Side-chain changes in a minibinder directed at a DUF736 domain-containing protein

A tryptophan, set in a strand near the end of the chain, is the most distinctive residue of the site considered here. It belongs to the target, a DUF736 domain-containing protein from Bradyrhizobium sp. The binder is a helical protein of 83 residues whose first and third helices lie against the target's strands and neighbouring loops. All structures and verdicts on binding below come from computation, and none has been measured.

Target sequence: MGPWTGRDRDSDQTFTRAEDGSFTGTIKTLSLNVKARLLPAEPSQSEKAPNLRVMAGTIEIGAAWQRTSKENTIYHSVKLDDPSFPAPIYANLVAVDDAYALVWSR

Starting binder: GPSDEEIIKDAIFEFQKKFAQKLVKLIKKAGESGKISKATIAKAVQKAFNDGEPLIKDNPKAYKSYKKMADRYAIDYGEIYSQ

Folding the sequences together gives this model.
Amino acid sequence: MGPWTGRDRDSDQTFTRAEDGSFTGTIKTLSLNVKARLLPAEPSQSEKAPNLRVMAGTIEIGAAWQRTSKENTIYHSVKLDDPSFPAPIYANLVAVDDAYALVWSR
Amino acid sequence: GPSDEEIIKDAIFEFQKKFAQKLVKLIKKAGESGKISKATIAKAVQKAFNDGEPLIKDNPKAYKSYKKMADRYAIDYGEIYSQ
């Protein structure tokens, strides 16, 4: 467990943003309870290209796009899509106080 | 004025933001267990629902969609976090 073994709830229960623009946290659904990282994607001129790639370990399970809300709040629209899912999962990653939460409805 | 679709979208985003704020606090309070009762989740959903309701309560179609979404949140998040 090294230096971070102190059961930091932020890293295990919600997402924490690093200075490199990556996010680390846990994706929880009824069928999933997996640690994930949202890593900056390669720069692209296409507006359709994602800003982040969603990784579970070494496996890419989705992508995220940075958006701005009507009230000028920056958030990420997230799509999770893996062969084990019966359909893609859509969510928003929103800033809340000192953390980020991934919220969705099916 | 804004379309029904835009009204619904705005209300849902406000709900999601407010629910996320409450959920993050509940997760921190739950600590290592990570368990949050279904009743506690339902309360958080109801409070977030109330915050978004003024945006759509004068639009019956938008209200119906908004309420259906909030009901799904209570069920889904209640099951996920009460494990």
């Amino acid at each position: 467990m090294g230096p971070w073994t102190g059961r930091d709830r932020d890293s295990d229960q919600t997402f924490t943003r690093a200075e490199d623009g990556s996010f680390t946290g846990t994706i929880k659904t009824l069928s999933l309870n997996v640690k994930a990282r949202l890593l900056p994607a390669e720069p692209s001129q296409s507006e359709k290209a994602p800003n982040l790639r969603v990784m579970a370990g070494t496996i890419e399970i989705g992508a995220a796009w940075q958006r701005t809300s009507k009230e000028n709040t920056i958030y990420h629209s997230v799509k999770l899509d893996d062969p084990s899912f019966p359909a893609p999962i859509y969510a928003n990653l929103v800033a809340v106080d000192d953390a980020y939460a991934l919220v969705w409805s099916r | 004025g804004p379309s029904d679709e835009e009204i619904i979208k705005d209300a849902i985003f406000e709900f999601q933001k407010k629910f996320a704020q409450k959920l993050v606090k509940l997760i921190k309070k739950a600590g290592e267990s990570g368990k949050i009762s279904k009743a506690t989740i339902a309360k958080a959903v109801q409070k977030a629902f109330n915050d978004g309701e003024p945006l759509i309560k004068d639009n019956p179609k938008a209200y119906k969609s908004y309420k259906k979404m909030a009901d799904r949140y209570a069920i889904d998040y209640g099951e996920i976090y009460s494990q």

Each variant is made from, and compared with, the best design so far, called the parent sequence. All changes are in the binder.

(1) The first variant combines Gln16Ala and Ile27Tyr in helix 1, Glu32Gln in a loop and Tyr81Ser in helix 3. Gln16 hydrogen-bonds to target Asn92 and rests on Val103, Ile27 meets target Gln13, Tyr81 grazes target Lys28, and Glu32 has no steady partner. The predicted effect is negative, and no reliable pose emerges. Losing the Gln16 hydrogen bond may contribute, but the changes cannot be separated.

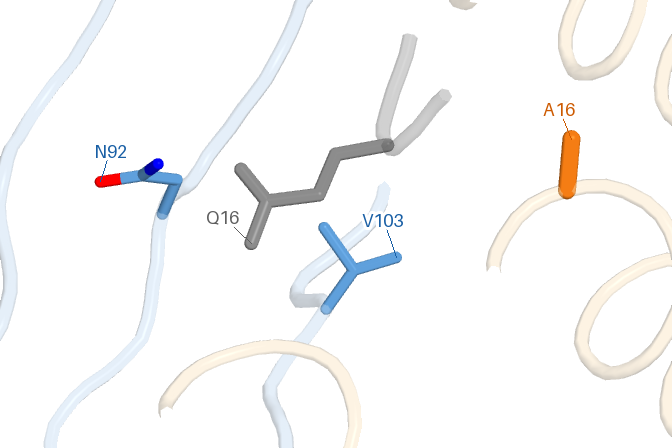
Gln16Ala, laid onto the parent's pose near target Asn92 and Val103, with the old side chain gray, the new one orange and target residues blue. These views use one predicted model apiece and draw its polar contacts as dashes; the discussion ignores those that don't recur across predictions.

(2) Lys17Arg alters a helix 1 residue that has no lasting contact with the target. The score is essentially unchanged. Arginine brushes target Val94, while binder Ile80 gains contact with target Trp104 and binder Arg72 stops packing against target Arg106. Exchanging one long cation for another seems to offer little here.

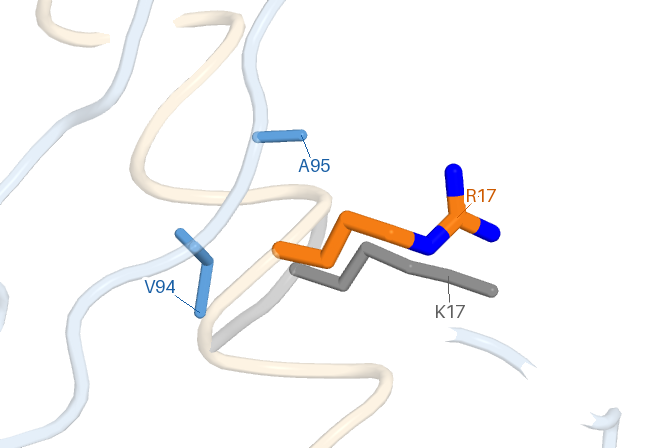
Lys17Arg beside target Val94 and Ala95.

(3) Tyr81Val replaces the helix 3 tyrosine that only just reaches target Lys28. This variant is inferior by the score, and its placement on the target is uncertain. So light a contact hardly explains the result; the ring may support the binder's own packing, or β-branched valine may suit the helix poorly.

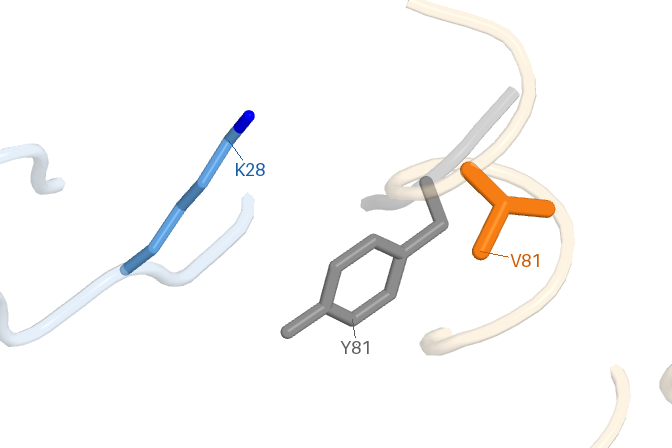
Tyr81Val near target Lys28.

(4) Asp51Glu lengthens an acidic side chain in helix 2 that has no steady target partner. The predicted effect is neutral. Glutamate finds no partner either, as expected away from the interface, although binder Arg72 again ceases to pack on target Arg106.

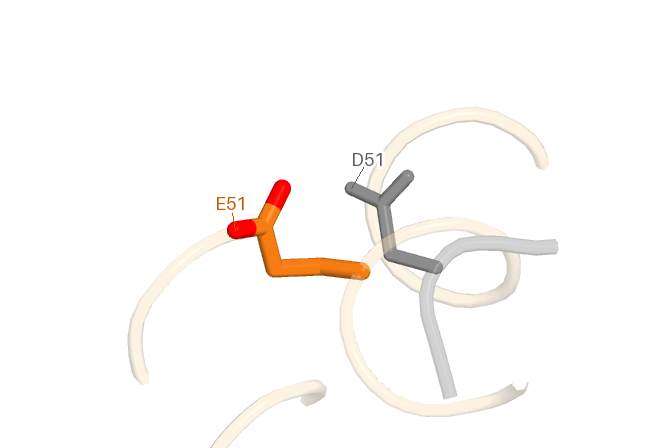
Asp51Glu, with no target residue close enough to be drawn.

(5) Gln16Met, Ile27Glu, Arg72Asn and Tyr73Phe are made together. In helix 1, Gln16 contacts target Asn92 and Val103, and Ile27 contacts target Gln13. In helix 3, Arg72 and Tyr73 lie against target Arg106 and Trp104 respectively, each hydrogen-bonding to its partner's backbone. The variant scores level with the parent sequence. Met16 packs on target Asn92, Val103 and Ser105, while Glu27 hydrogen-bonds to target Ser11 and the backbone of Asp12 and Gln13, but sits close to the like charge of Asp12. Asn72 stays against target Arg106, and Phe73 covers target Val103, Trp104 and Ser105. Gains and losses may be cancelling.

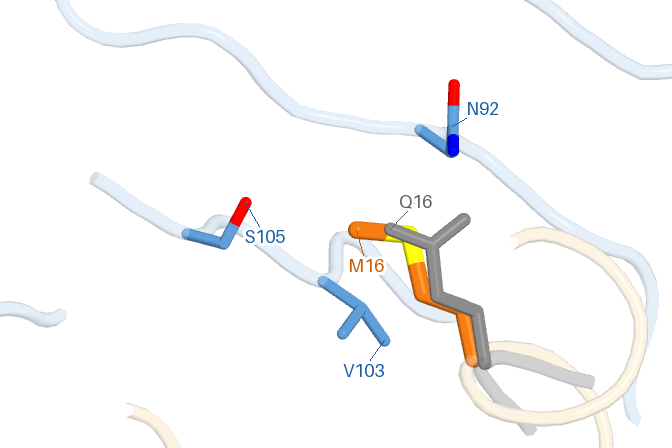
Gln16Met among target Asn92, Val103 and Ser105.

(6) Arg72Asn is now made alone, removing the arginine that lies along target Arg106 and hydrogen-bonds to its backbone. The change is predicted to strengthen binding, and the variant becomes the parent sequence. Asparagine makes only glancing contact with Arg106. A plausible inference is that separating two positive charges is worth more than the lost hydrogen bond.

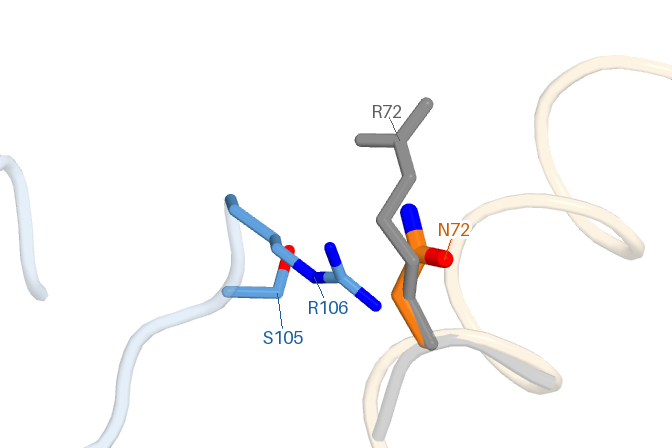
Arg72Asn next to target Ser105 and Arg106.

(7) Tyr73Phe removes the hydroxyl from a helix 3 residue that packs on target Trp104 and Ser105 and hydrogen-bonds to the Trp104 backbone. The predicted effect is positive, and the change is kept. Phenylalanine settles on target Val103 and Ser105, and binder Asp76 gains contact with Trp104. The wholly nonpolar ring probably suits the valine surface better.

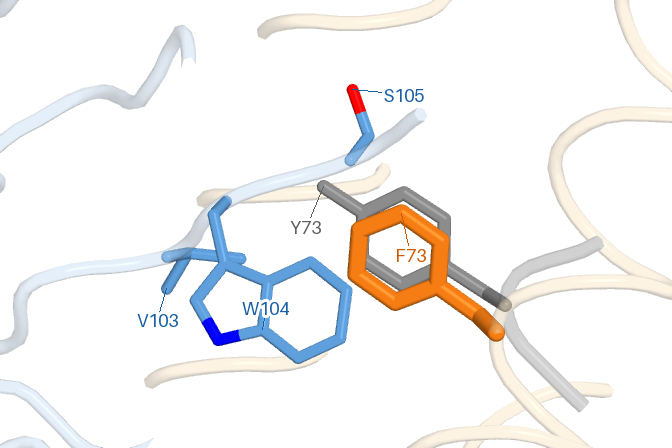
Tyr73Phe against target Val103, Trp104 and Ser105.

(8) Ile12Ser puts a small polar residue in place of a helix 1 isoleucine with no persistent target contact. Binding is predicted to weaken greatly, and the complex has no dependable arrangement. Interface contacts cannot account for this; the isoleucine may help hold the binder's helices together.

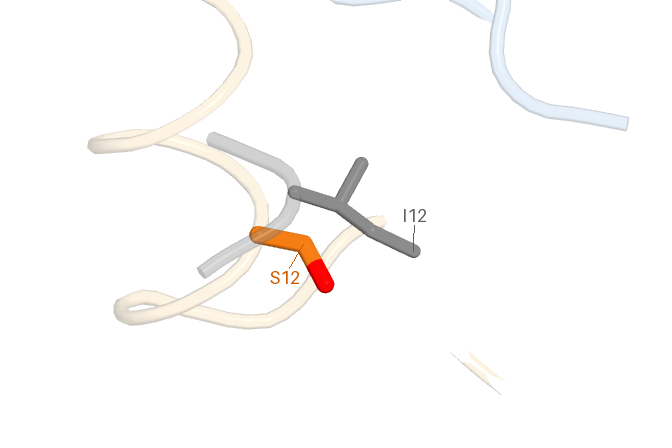
Ile12Ser, with no target residue within drawing range.

(9) Lys17Tyr replaces a lysine that, in the current parent, skims target Thr73 and Val94. By the score, the two designs are about equal. The tyrosine packs on Val94, and binder Lys28 forms a salt bridge with target Asp97. The ring evidently fits, but these added contacts bring no clear advantage.

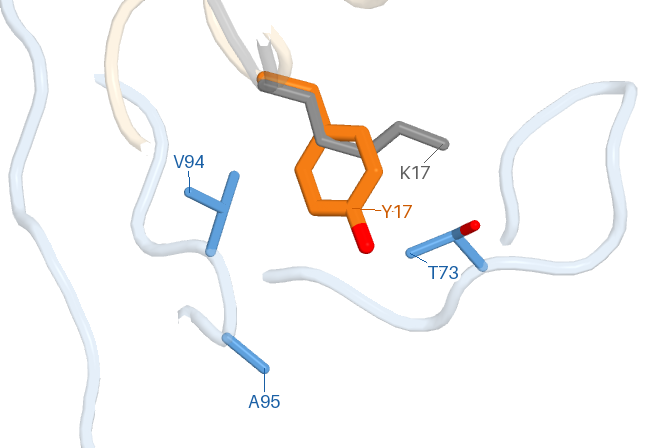
Lys17Tyr over target Thr73, Val94 and Ala95.

(10) Leu23Ile moves the branch point of a helix 1 side chain resting on target Gln13. Predicted binding hardly shifts. Isoleucine loses that contact, and binder Asp10 and Gln21 stop packing on target Lys70 and Val96. Binder Gln16 and Lys17 meanwhile engage target Asn92, Val103 and Val94 more closely, which may compensate.

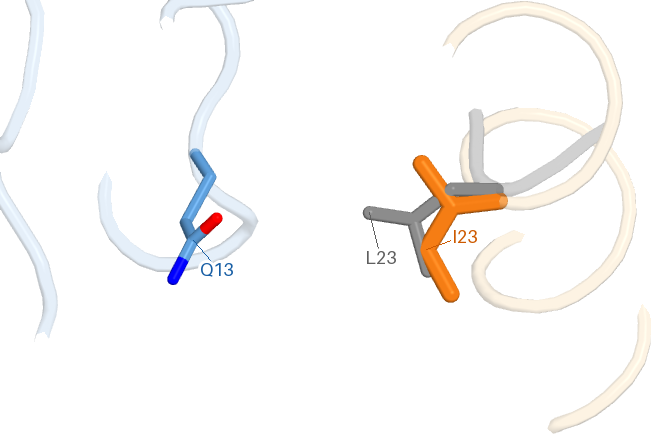
Leu23Ile near target Gln13.

(11) Asp10Asn neutralises the helix 1 residue lying against target Lys70. The variant is superior by the score and becomes the parent sequence. Asparagine keeps the Lys70 contact, and elsewhere binder Glu14 meets target Glu71, binder Lys17 hydrogen-bonds to target Thr73, and binder Asn72 packs on target Arg106. Removing a negative charge may ease the approach to a loop that carries Glu71 as well as Lys70.

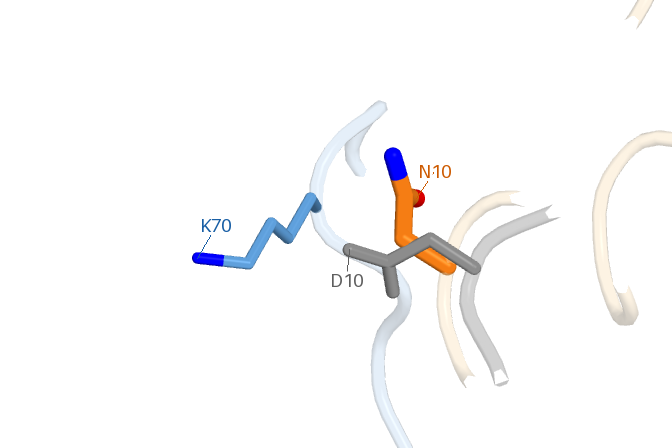
Asp10Asn beside target Lys70.

(12) Asn72Arg returns arginine to the helix 3 position where asparagine now rests on target Arg106. The predicted effect is strongly negative. Arginine recovers its hydrogen bond to the Arg106 backbone, but binder Asp76 no longer packs on target Trp104. This agrees with variant 6 and supports the inference that a cation here is unfavourable.

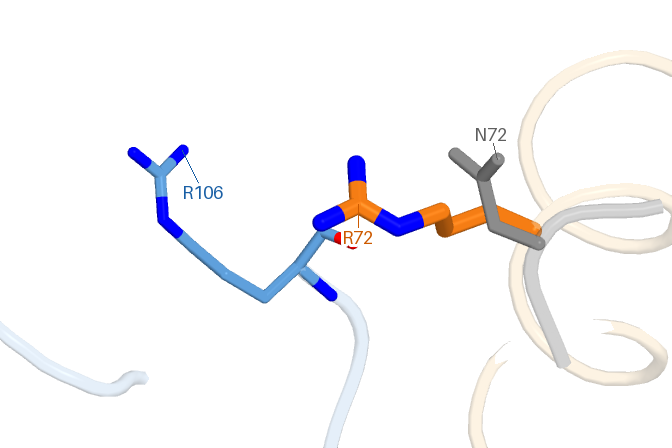
Asn72Arg alongside target Arg106.

(13) Phe13Gln exchanges the helix 1 ring that spans target Ser69, Thr73, Tyr75 and Val94 for an amide. The variant is far inferior by the score, with no trustworthy pose. A flexible polar side chain presumably cannot cover this partly hydrophobic patch as phenylalanine does.

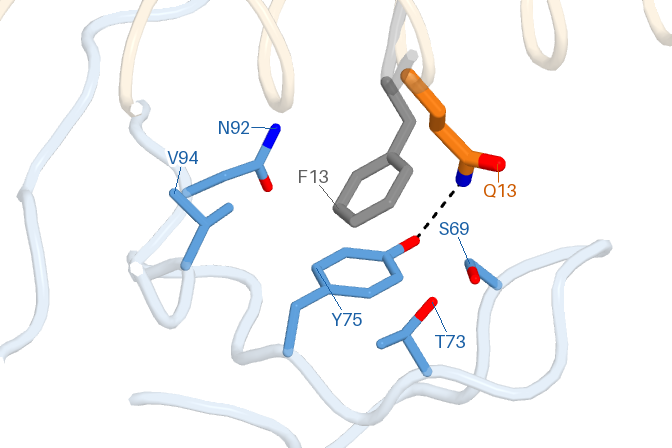
Phe13Gln amid target Ser69, Thr73, Tyr75, Asn92 and Val94.

(14) Glu32Leu makes a loop residue hydrophobic; in this parent, the glutamate touches target Thr5. A large weakening of binding is predicted. Leucine comes only into faint contact with target Pro3 and Thr5. So small a difference in contacts leaves the size of the loss unexplained.

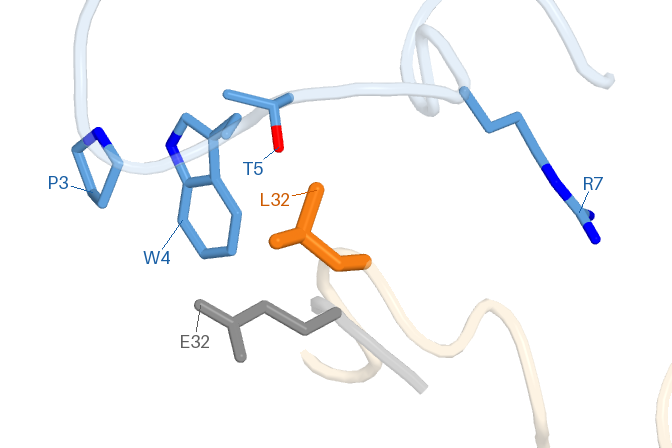
Glu32Leu near target Pro3, Trp4, Thr5 and Arg7.

(15) Ile80Leu reshapes the helix 3 side chain that sits against target Lys28, Thr29, Leu30 and Trp104. The predicted effect is positive, and leucine is carried forward. It retains the contacts with Lys28, Thr29 and Leu30 but leaves Trp104. The gain may therefore come from a better fit, or from leucine's greater preference for helices.

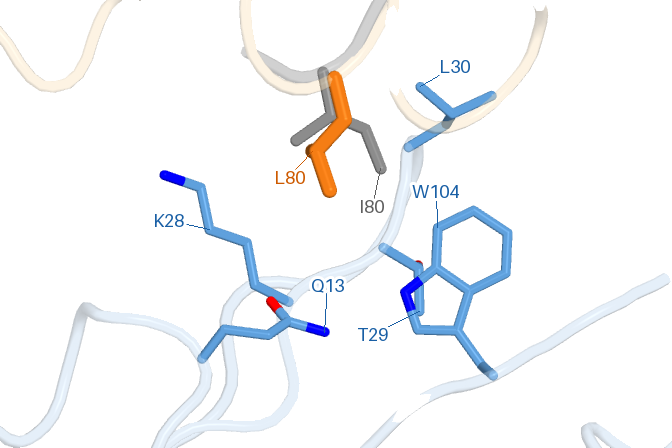
Ile80Leu among target Gln13, Lys28, Thr29, Leu30 and Trp104.

(16) Phe13Tyr, Glu14Met and Lys17Arg in helix 1 accompany Asp76Asn in helix 3. Phe13 covers the patch around target Tyr75, Glu14 touches target Glu71, and Lys17 hydrogen-bonds to target Thr73. Asp76 packs on target Trp104 and forms a salt bridge with Arg106. The combination scores far below the parent sequence and cannot be positioned with confidence. The added hydroxyl at position 13 and the lost charge at 76 are both plausible causes, though neither is isolated.

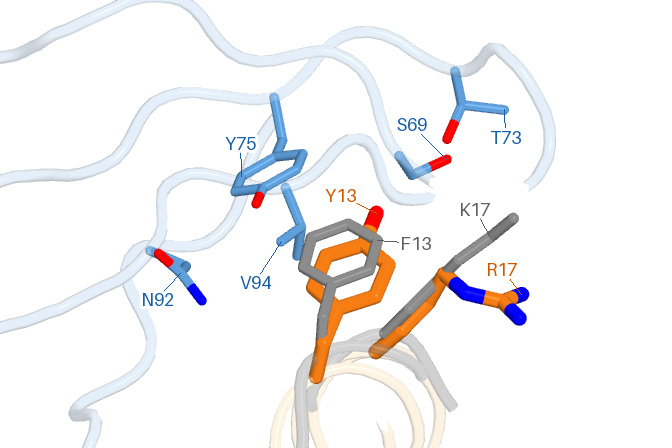
Phe13Tyr and Lys17Arg facing target Ser69, Thr73, Tyr75, Asn92 and Val94.

(17) Asn10His, Lys17Tyr, Glu32Pro and Tyr66Ile are combined. Asn10 rests on target Lys70 and Lys17 hydrogen-bonds to target Thr73, whereas Glu32 in the loop and Tyr66 in helix 3 have no steady partners in this parent. Together the changes are predicted to strengthen binding, and all four are retained. His10 keeps the Lys70 contact and adds a hydrogen bond to target Glu71, while Tyr17 covers target Thr73 and Val94. Pro32 grazes target Arg9, Ile66 finds no partner, and binder Lys28 pairs with target Asp97. No single change can be credited, particularly as Lys17Tyr alone is neutral in variant 9.

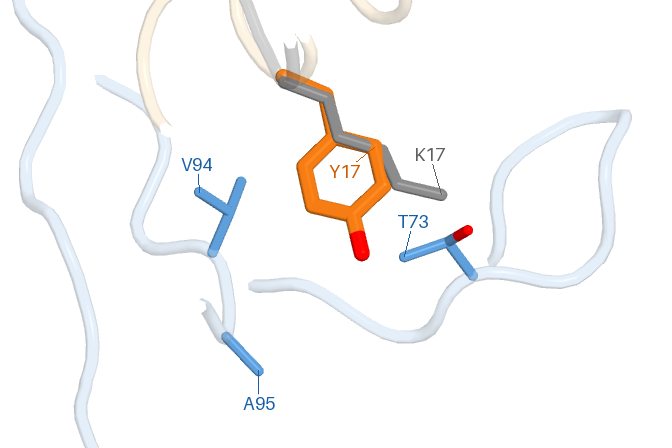
Lys17Tyr by target Thr73, Val94 and Ala95.

(18) Tyr17Trp and Ala20Phe in helix 1 are joined by Gly34Glu in the loop and Tyr77Met in helix 3. Tyr17 lies on target Thr73 and Val94, and Ala20 lightly touches target Val94, Val96, Ala101 and Val103. Gly34 has no steady partner, while Tyr77 packs on target Trp104 and hydrogen-bonds to its backbone. The predicted effect is severely negative, and no convincing pose is found. Phenylalanine may overfill the space occupied by Ala20, and methionine may not replace the Trp104 contacts, but responsibility remains unresolved.

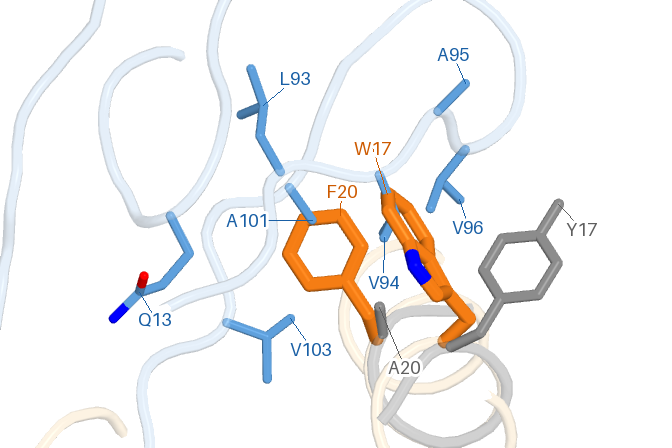
Tyr17Trp and Ala20Phe, laid onto the parent's pose near target Val94, Val96, Ala101 and Val103.

The best design is variant 17, which carries Asp10His, Lys17Tyr, Glu32Pro, Tyr66Ile, Arg72Asn, Tyr73Phe and Ile80Leu relative to the start. It is far superior to the starting binder by the score, and its interface is predicted with confidence.

Final binder: GPSDEEIIKHAIFEFQYKFAQKLVKLIKKAGPSGKISKATIAKAVQKAFNDGEPLIKDNPKAYKSIKKMADNFAIDYGELYSQ

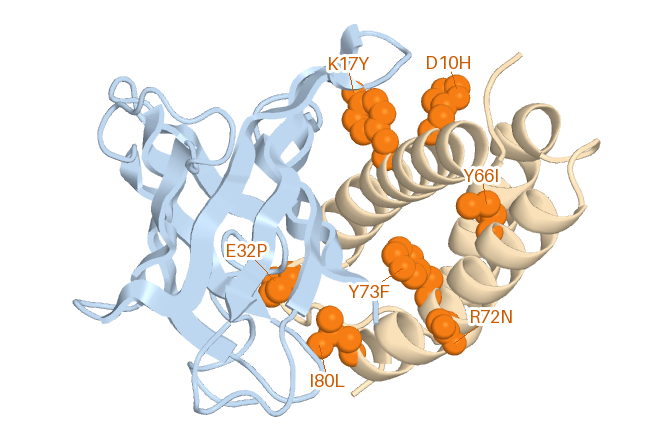
The whole final complex, with the target pale blue, the binder pale orange and side chains that differ from the start as orange spheres.

On helix 1, the predictions favor phenylalanine at binder position 13, against target Tyr75 and Val94, and an uncharged polar residue at 10, beside target Lys70 and Glu71. Tyrosine is accommodated at 17. Binder Gln16, Gln21, Val24 and Lys28 extend the modelled interface across target Asn92, Val96 and Asp97, though none is tested alone.

On helix 3, they favor neutral asparagine at 72 next to target Arg106, phenylalanine at 73 on target Val103, and leucine at 80 against target Thr29 and Leu30. Binder Asp76 and Tyr77 engage target Arg106 and Trp104, and are replaced only in poorly scoring combinations. The predictions argue against arginine at 72, glutamine at 13, leucine at 32 and, less certainly, bulk at 20. They also favor keeping binder Ile12 and Tyr81, where smaller replacements score worse even though the original residues make little contact with the target.